# Mutating a minibinder against a TetR-type protein

The target was an HTH tetR-type domain-containing protein from Bacillales.

Target sequence: MARERKFSTDELFRETKQILQCKGYDAFTLSRLAECLNVSRGTIYKYYENKDELIMAYMIDEMNRFLVKLNEMETRQGFFAQFEFLLHLLFENENIDQLMEIGQQISASTNKVKEKKEELSQLHLMIYGRLQQLIQLGRKEQVLKEEIPDELILGFIFNSVAIPRGEVPWDQWVKSIEEIIFYGMVKR

Starting binder: SERLEKLEDYYRRRNAVLRKRLREAEADGDGEEEAQRTRYAIKLLAAEAFHMQGVVLAEEAQQ

Computed backbone of the complex, before any changes:
Amino acid sequence: MARERKFSTDELFRETKQILQCKGYDAFTLSRLAECLNVSRGTIYKYYENKDELIMAYMIDEMNRFLVKLNEMETRQGFFAQFEFLLHLLFENENIDQLMEIGQQISASTNKVKEKKEELSQLHLMIYGRLQQLIQLGRKEQVLKEEIPDELILGFIFNSVAIPRGEVPWDQWVKSIEEIIFYGMVKR
Amino acid sequence: SERLEKLEDYYRRRNAVLRKRLREAEADGDGEEEAQRTRYAIKLLAAEAFHMQGVVLAEEAQQ
Repeated sequence: MARERKFSTDELFRETKQILQCKGYDAFTLSRLAECLNVSRGTIYKYYENKDELIMAYMIDEMNRFLVKLNEMETRQGFFAQFEFLLHLLFENENIDQLMEIGQQISASTNKVKEKKEELSQLHLMIYGRLQQLIQLGRKEQVLKEEIPDELILGFIFNSVAIPRGEVPWDQWVKSIEEIIFYGMVKR
Repeated sequence: SERLEKLEDYYRRRNAVLRKRLREAEADGDGEEEAQRTRYAIKLLAAEAFHMQGVVLAEEAQQ
């Protein structure tokens, strides 16, 4: 009989991340998480009614961590420095495409899940807003092609994360994406 | 909002179709090429969904 023990929120979310990365959303269960943490299922149920609530709490934590890193973008001087920072941040964080995929699999089943979904929507809006501010900076600096809509620039940035790299070295891949987007949108 | 819910339902339904195709391809002994294409389609759909949901959220915040 395993002894109950306390776990930190950080331990909980690290194990949640590991299970989702290795086995995916469908294979994730609170029982498997409890086994990995060496606690009872009852211990986890004290805090979360179901797997979707827990996974959403994990996603909220990850989006908050991403927003903290995104604050560093704003300390850079000018559009070009901030754009380069953003792309490196997006590609350094191997986790981002996982989060987008998982977000499409969760459905609102309980009030607690709906509450967390509202919180995720606010974080999503904050992230999108910071990227819009970057584009507005480029417009104010008059470095972006006037004919290219802001929404399209943002669309290319987000979709670039999903393109399979294949066997291209990581640094070359990120630099190539940066060049394609940059020279597509910047006046010269 | 009703617009955001409809958009989320749309992407959820498209994701479910691709997930079903993936399970079928993974169960097929000769289905690995289809599985790989389907995994890529799932990643692209998720990126599109995140972007479009952000657009709607931002438009609604602007009133």

All structures and outcomes here came from a prediction model rather than measurement, and real binding may differ.

## Trial 1: Y40I

The binder's Y40, in helix 2, rested against the target's loop residue P164. Y40I likely made the binder neither tighter nor looser than the parent sequence. Isoleucine kept the contact, suggesting that the proline did not need an aromatic partner. The mutation was not retained.

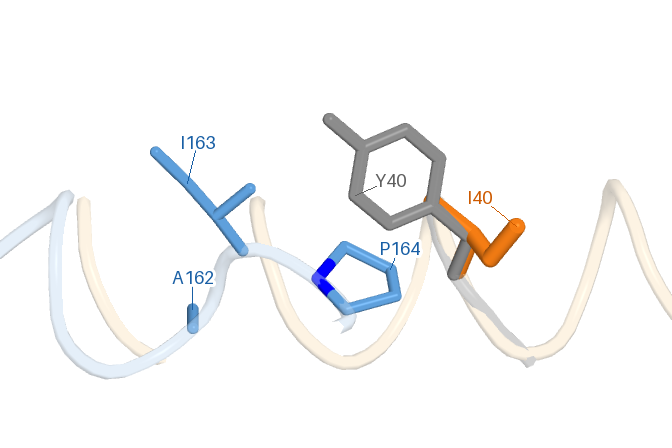
Y40I near target A162, I163 and P164, with the old side chain gray, the new one orange and target residues blue. Only one of the repeated predictions is pictured each time, with dashes for its possible hydrogen bonds; the description keeps to bonds found in a majority of the models.

## Trial 2: F50K

F50, in helix 2, nestled against target M100, H124 and F158, and its backbone hydrogen-bonded to H124. In silico, F50K's affinity fell far below that of the parent sequence. No reliable bound structure emerged, perhaps because burying a charge in this largely nonpolar site was costly.

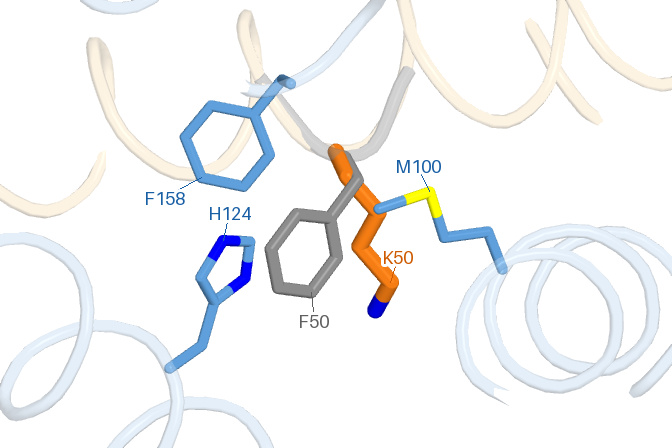
F50K with target M100, H124 and F158.

## Trial 3: G29P+F50L+G54A

F50L came with mutations at loop residue G29, which had no stable target contact, and helix 2's G54, which grazed target H124 and Y128. The computed verdict was detrimental. A54 met target Y128, but L50 lost F158, and binder N15 and A49 left target Q104. Shrinking residue 50 may have hurt, although no mutation was isolated.

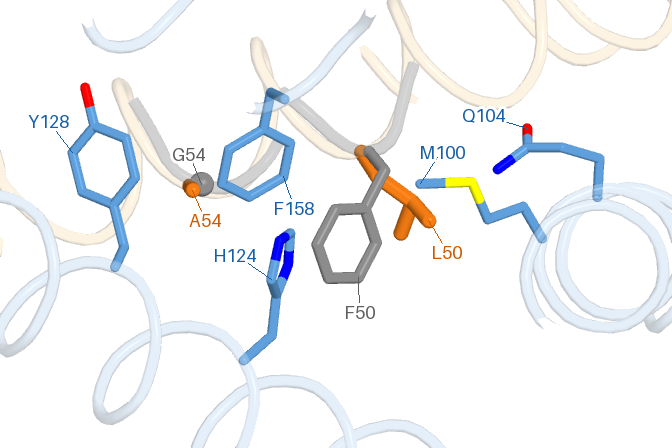
F50L and G54A with target M100, H124, Y128 and F158.

## Trial 4: R19Q+A46N+A58L

Helix 1's R19 contacted target Q105, while in helix 2, A46 touched target M100 and E101, and A58 touched Y128. The variant's predicted affinity stayed level with the parent sequence, which was kept. Q19 only skimmed the target, N46 preserved alanine's contacts, and L58 reached target L125 and Q132. Binder K43 lost its salt bridge to target E101, so gains and losses may have cancelled.

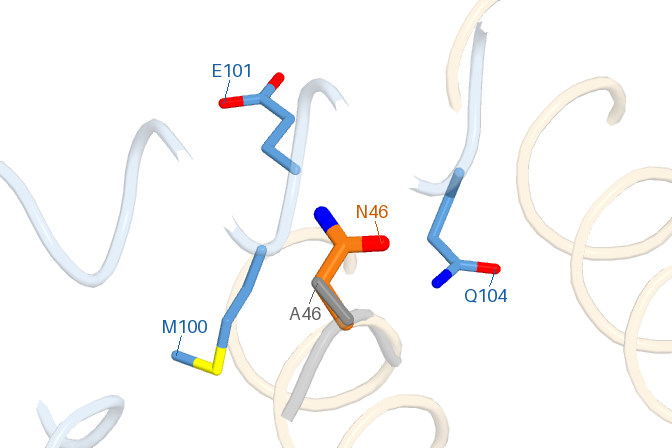
A46N with target M100, E101 and Q104.

## Trial 5: Y40I+L44Q+E60D

Y40I, beside target P164, was joined by mutations at L44, which brushed target N159 and A162, and E60, which had no lasting contact. Together, these helix 2 changes likely made a tighter binder, and the variant became the parent sequence. I40 still met P164, Q44 remained peripheral, and D60 stayed unengaged, so the contacts did not explain the gain. Y40I alone had been neutral, pointing to the other mutations or the combination.

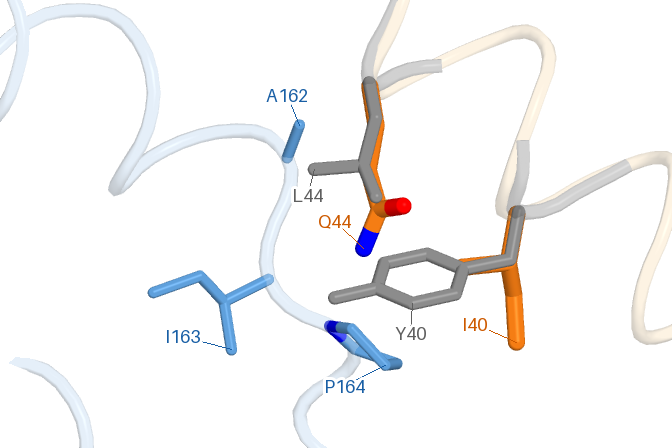
Y40I and L44Q with target A162, I163 and P164.

## Trial 6: K43H

In the new parent sequence, helix 2's K43 only lightly touched target D97, E101 and A162. In silico, K43H's affinity declined. Histidine hydrogen-bonded to E101, while binder H51 lost some contact with target E151. Being mostly uncharged, histidine probably complemented the acidic D97 and E101 less well than lysine.

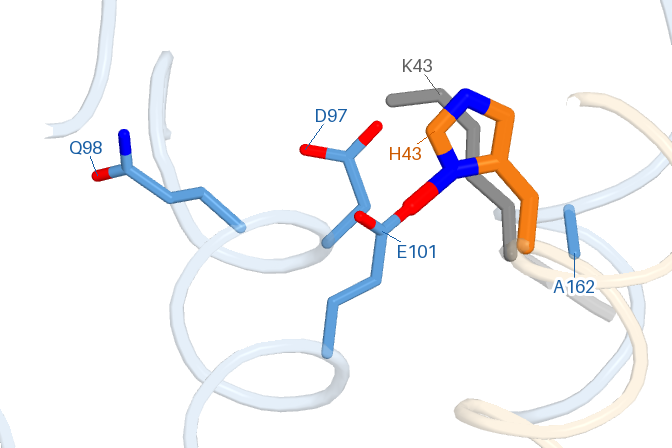
K43H with target D97, Q98, E101 and A162.

## Trial 7: Q44T+A49Y+A58G

Along helix 2, Q44 skimmed target N159, A162 and P164, A49 lay against Q104, and A58 against Y128. The variant was predicted to be strongly detrimental. T44 stayed peripheral and Y49 still met Q104, but both G58 and binder H51 lacked contact with Y128. That loss, glycine's tendency to destabilize helices, or tyrosine's bulk could each have contributed.

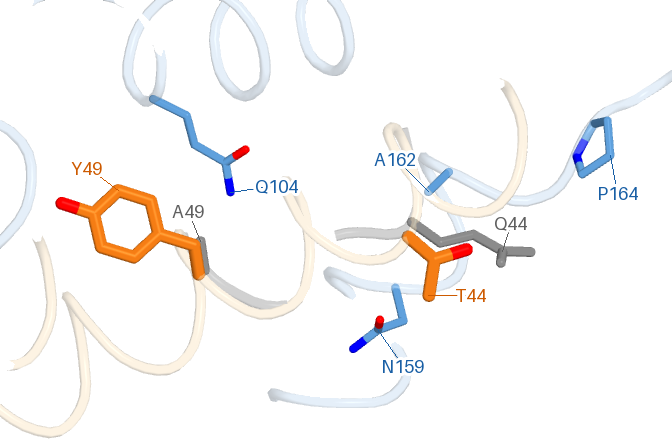
Q44T and A49Y with target Q104, N159, A162 and P164.

## Trial 8: K43E

This mutation reversed the charge of K43, at the edge of target D97 and E101. Affinity probably sank below that of the parent sequence, according to the model. E43 sat close to the similarly charged D97, suggesting repulsion on top of the lost attraction.

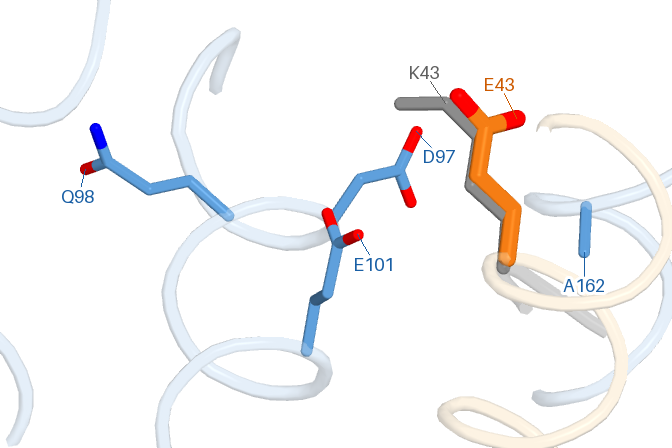
K43E with target D97, Q98, E101 and A162.

## Trial 9: E8D

E8, in helix 1, formed a salt bridge with target K117. E8D likely left the binder about as tight as the parent sequence, and was not adopted. Aspartate preserved the bridge, presumably because lysine's flexibility accommodated the shorter acid.

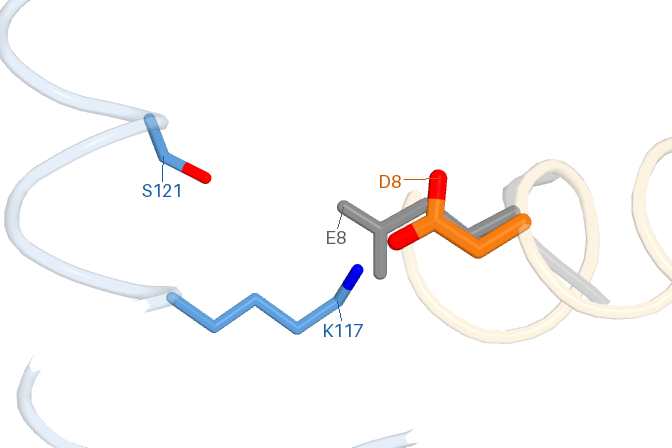
E8D with target K117 and S121.

## Trial 10: N15T

Helix 1's N15 leaned against target Q104. In silico, N15T's affinity was on par with the parent sequence, which stayed unchanged. Threonine held the contact, and binder Q53 gained a hydrogen bond to Q104. Either small polar residue seemed adequate here.

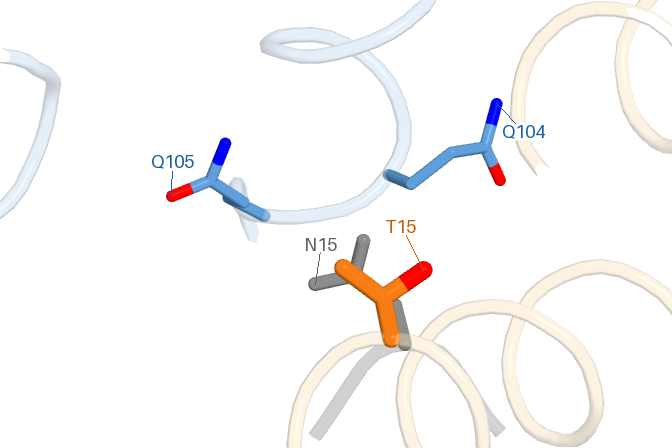
N15T with target Q104 and Q105.

## Trial 11: E8G+F50Y+L57Y

These mutations replaced E8, paired with target K117; F50, set among target M100, H124 and F158; and helix 2's L57, against target S121, H124 and L125. The computed verdict was severely detrimental. G8 lost the salt bridge, Y50 lost F158, and Y57 retained only L125. With several parts of the interface eroded together, no single mutation could be blamed.

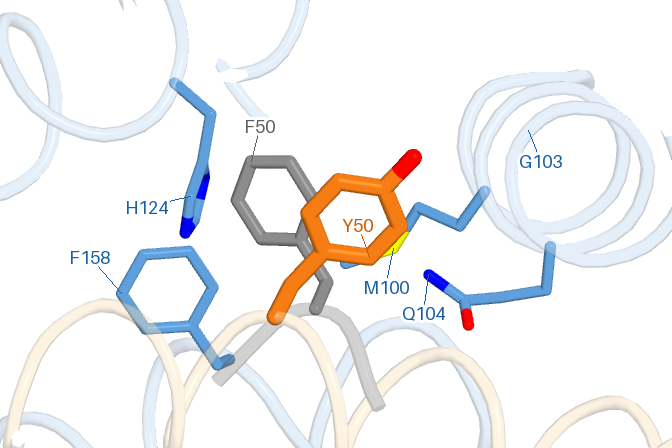
F50Y with target M100, Q104, H124 and F158.

## Trial 12: K43V

Valine, short and nonpolar, replaced K43 near target D97, E101 and A162. The variant's predicted affinity dropped below that of the parent sequence. V43 settled against D97 and A162, while binder H51 lost its hold on target E151. Histidine, glutamate and valine had all fared worse, suggesting that positive charge mattered more here than close contact.

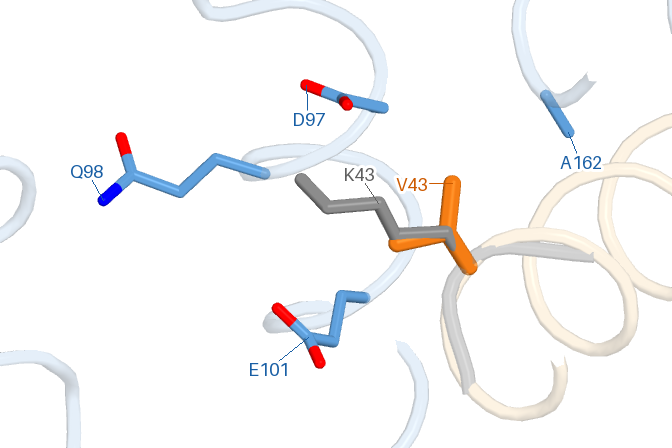
K43V with target D97, Q98, E101 and A162.

## Trial 13: F50W

Tryptophan enlarged the ring of F50, which touched target M100, H124 and F158. F50W likely bound about as tightly as the parent sequence, and was not carried forward. W50 kept those contacts and added target I127. Unlike leucine and tyrosine in their combinations, it still reached F158, which may explain why it was tolerated.

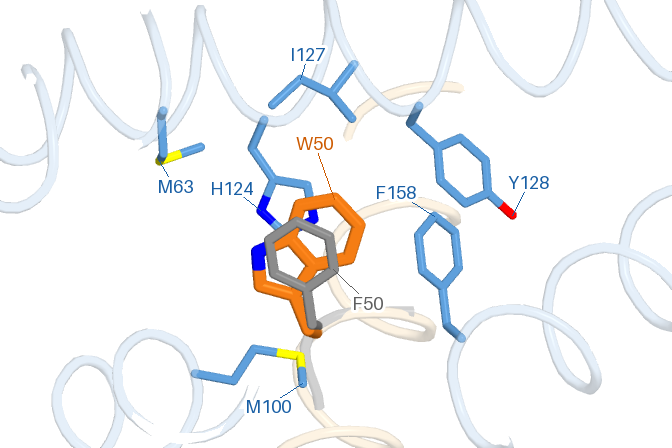
F50W with target M100, H124, I127 and F158.

## Trial 14: Q53Y

Q53, in helix 2, had only glancing contact with target Q104 and H124. In silico, Q53Y's affinity matched that of the parent sequence, so glutamine stayed. Y53 lay against target M100 and H124, but binder H51 lost some contact with target E151. The added packing apparently brought no net benefit.

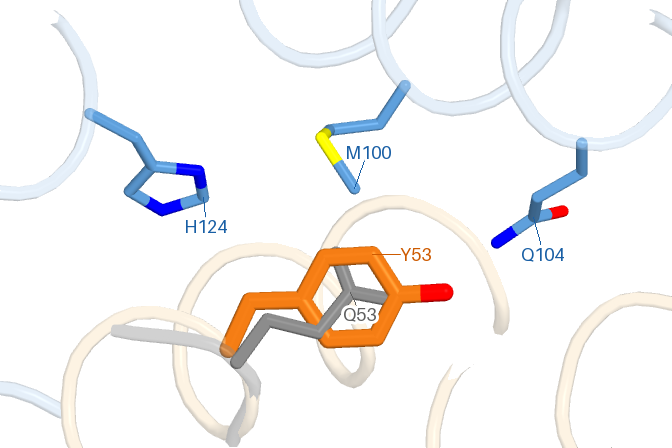
Q53Y with target M100, Q104 and H124.

## Trial 15: V55K

V55, in helix 2, sat against the target's acidic E151. V55K was predicted to be beneficial and was adopted. K55 contacted both E151 and Y128, and binder G54 gained a backbone hydrogen bond to target H124. Binder H51 left Y128 and hydrogen-bonded to E151 differently. Lysine's charge plausibly complemented E151 while its long stem covered Y128, although no salt bridge appeared.

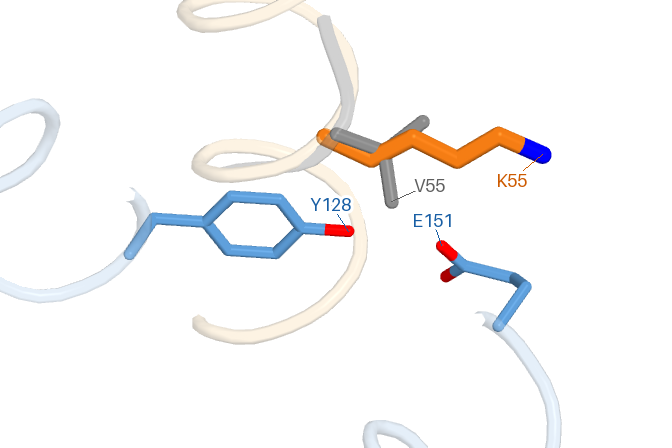
V55K with target Y128 and E151.

## What the target wants from a binder

The best design carried Y40I+L44Q+V55K+E60D and was predicted, with a confidently modelled interface, to bind far better than the starting binder.

Final binder: SERLEKLEDYYRRRNAVLRKRLREAEADGDGEEEAQRTRIAIKQLAAEAFHMQGKVLAEDAQQ

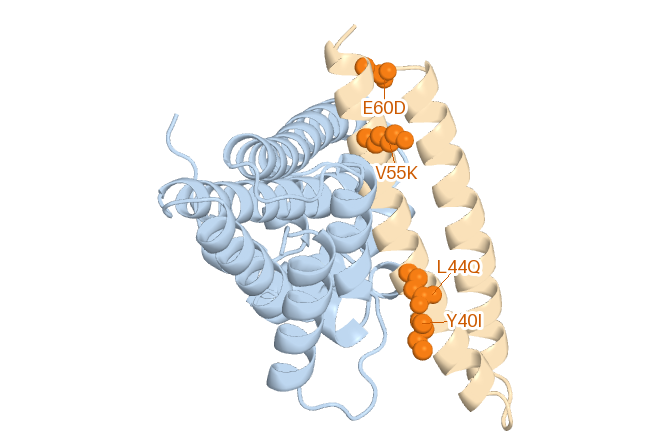
The final complex, with the target pale blue, the binder pale orange and side chains that differ from the start as orange spheres.

The predictions favored an interface carried mainly by helix 2, with phenylalanine or tryptophan at binder position 50 against target M100, H124 and F158. They also favored lysines facing the target's acids: K43, which formed a salt bridge with D97 in the final model, and K55 beside E151.

Binder H51 near target G155 and F158, L57 against H124 and L125, and A58 against Y128 extended the interface, although none was mutated alone. Elsewhere the model was permissive, accepting either acid at position 8 opposite target K117, asparagine or threonine at 15, tyrosine or isoleucine at 40, and glutamine or tyrosine at 53.

The predictions argued most clearly against lysine at position 50 and against giving up the positive charge at 43. Leucine or tyrosine at 50, tyrosine at 49 or 57, and glycine at 8 or 58 also deserve caution, though they appeared only in unfavorable combinations.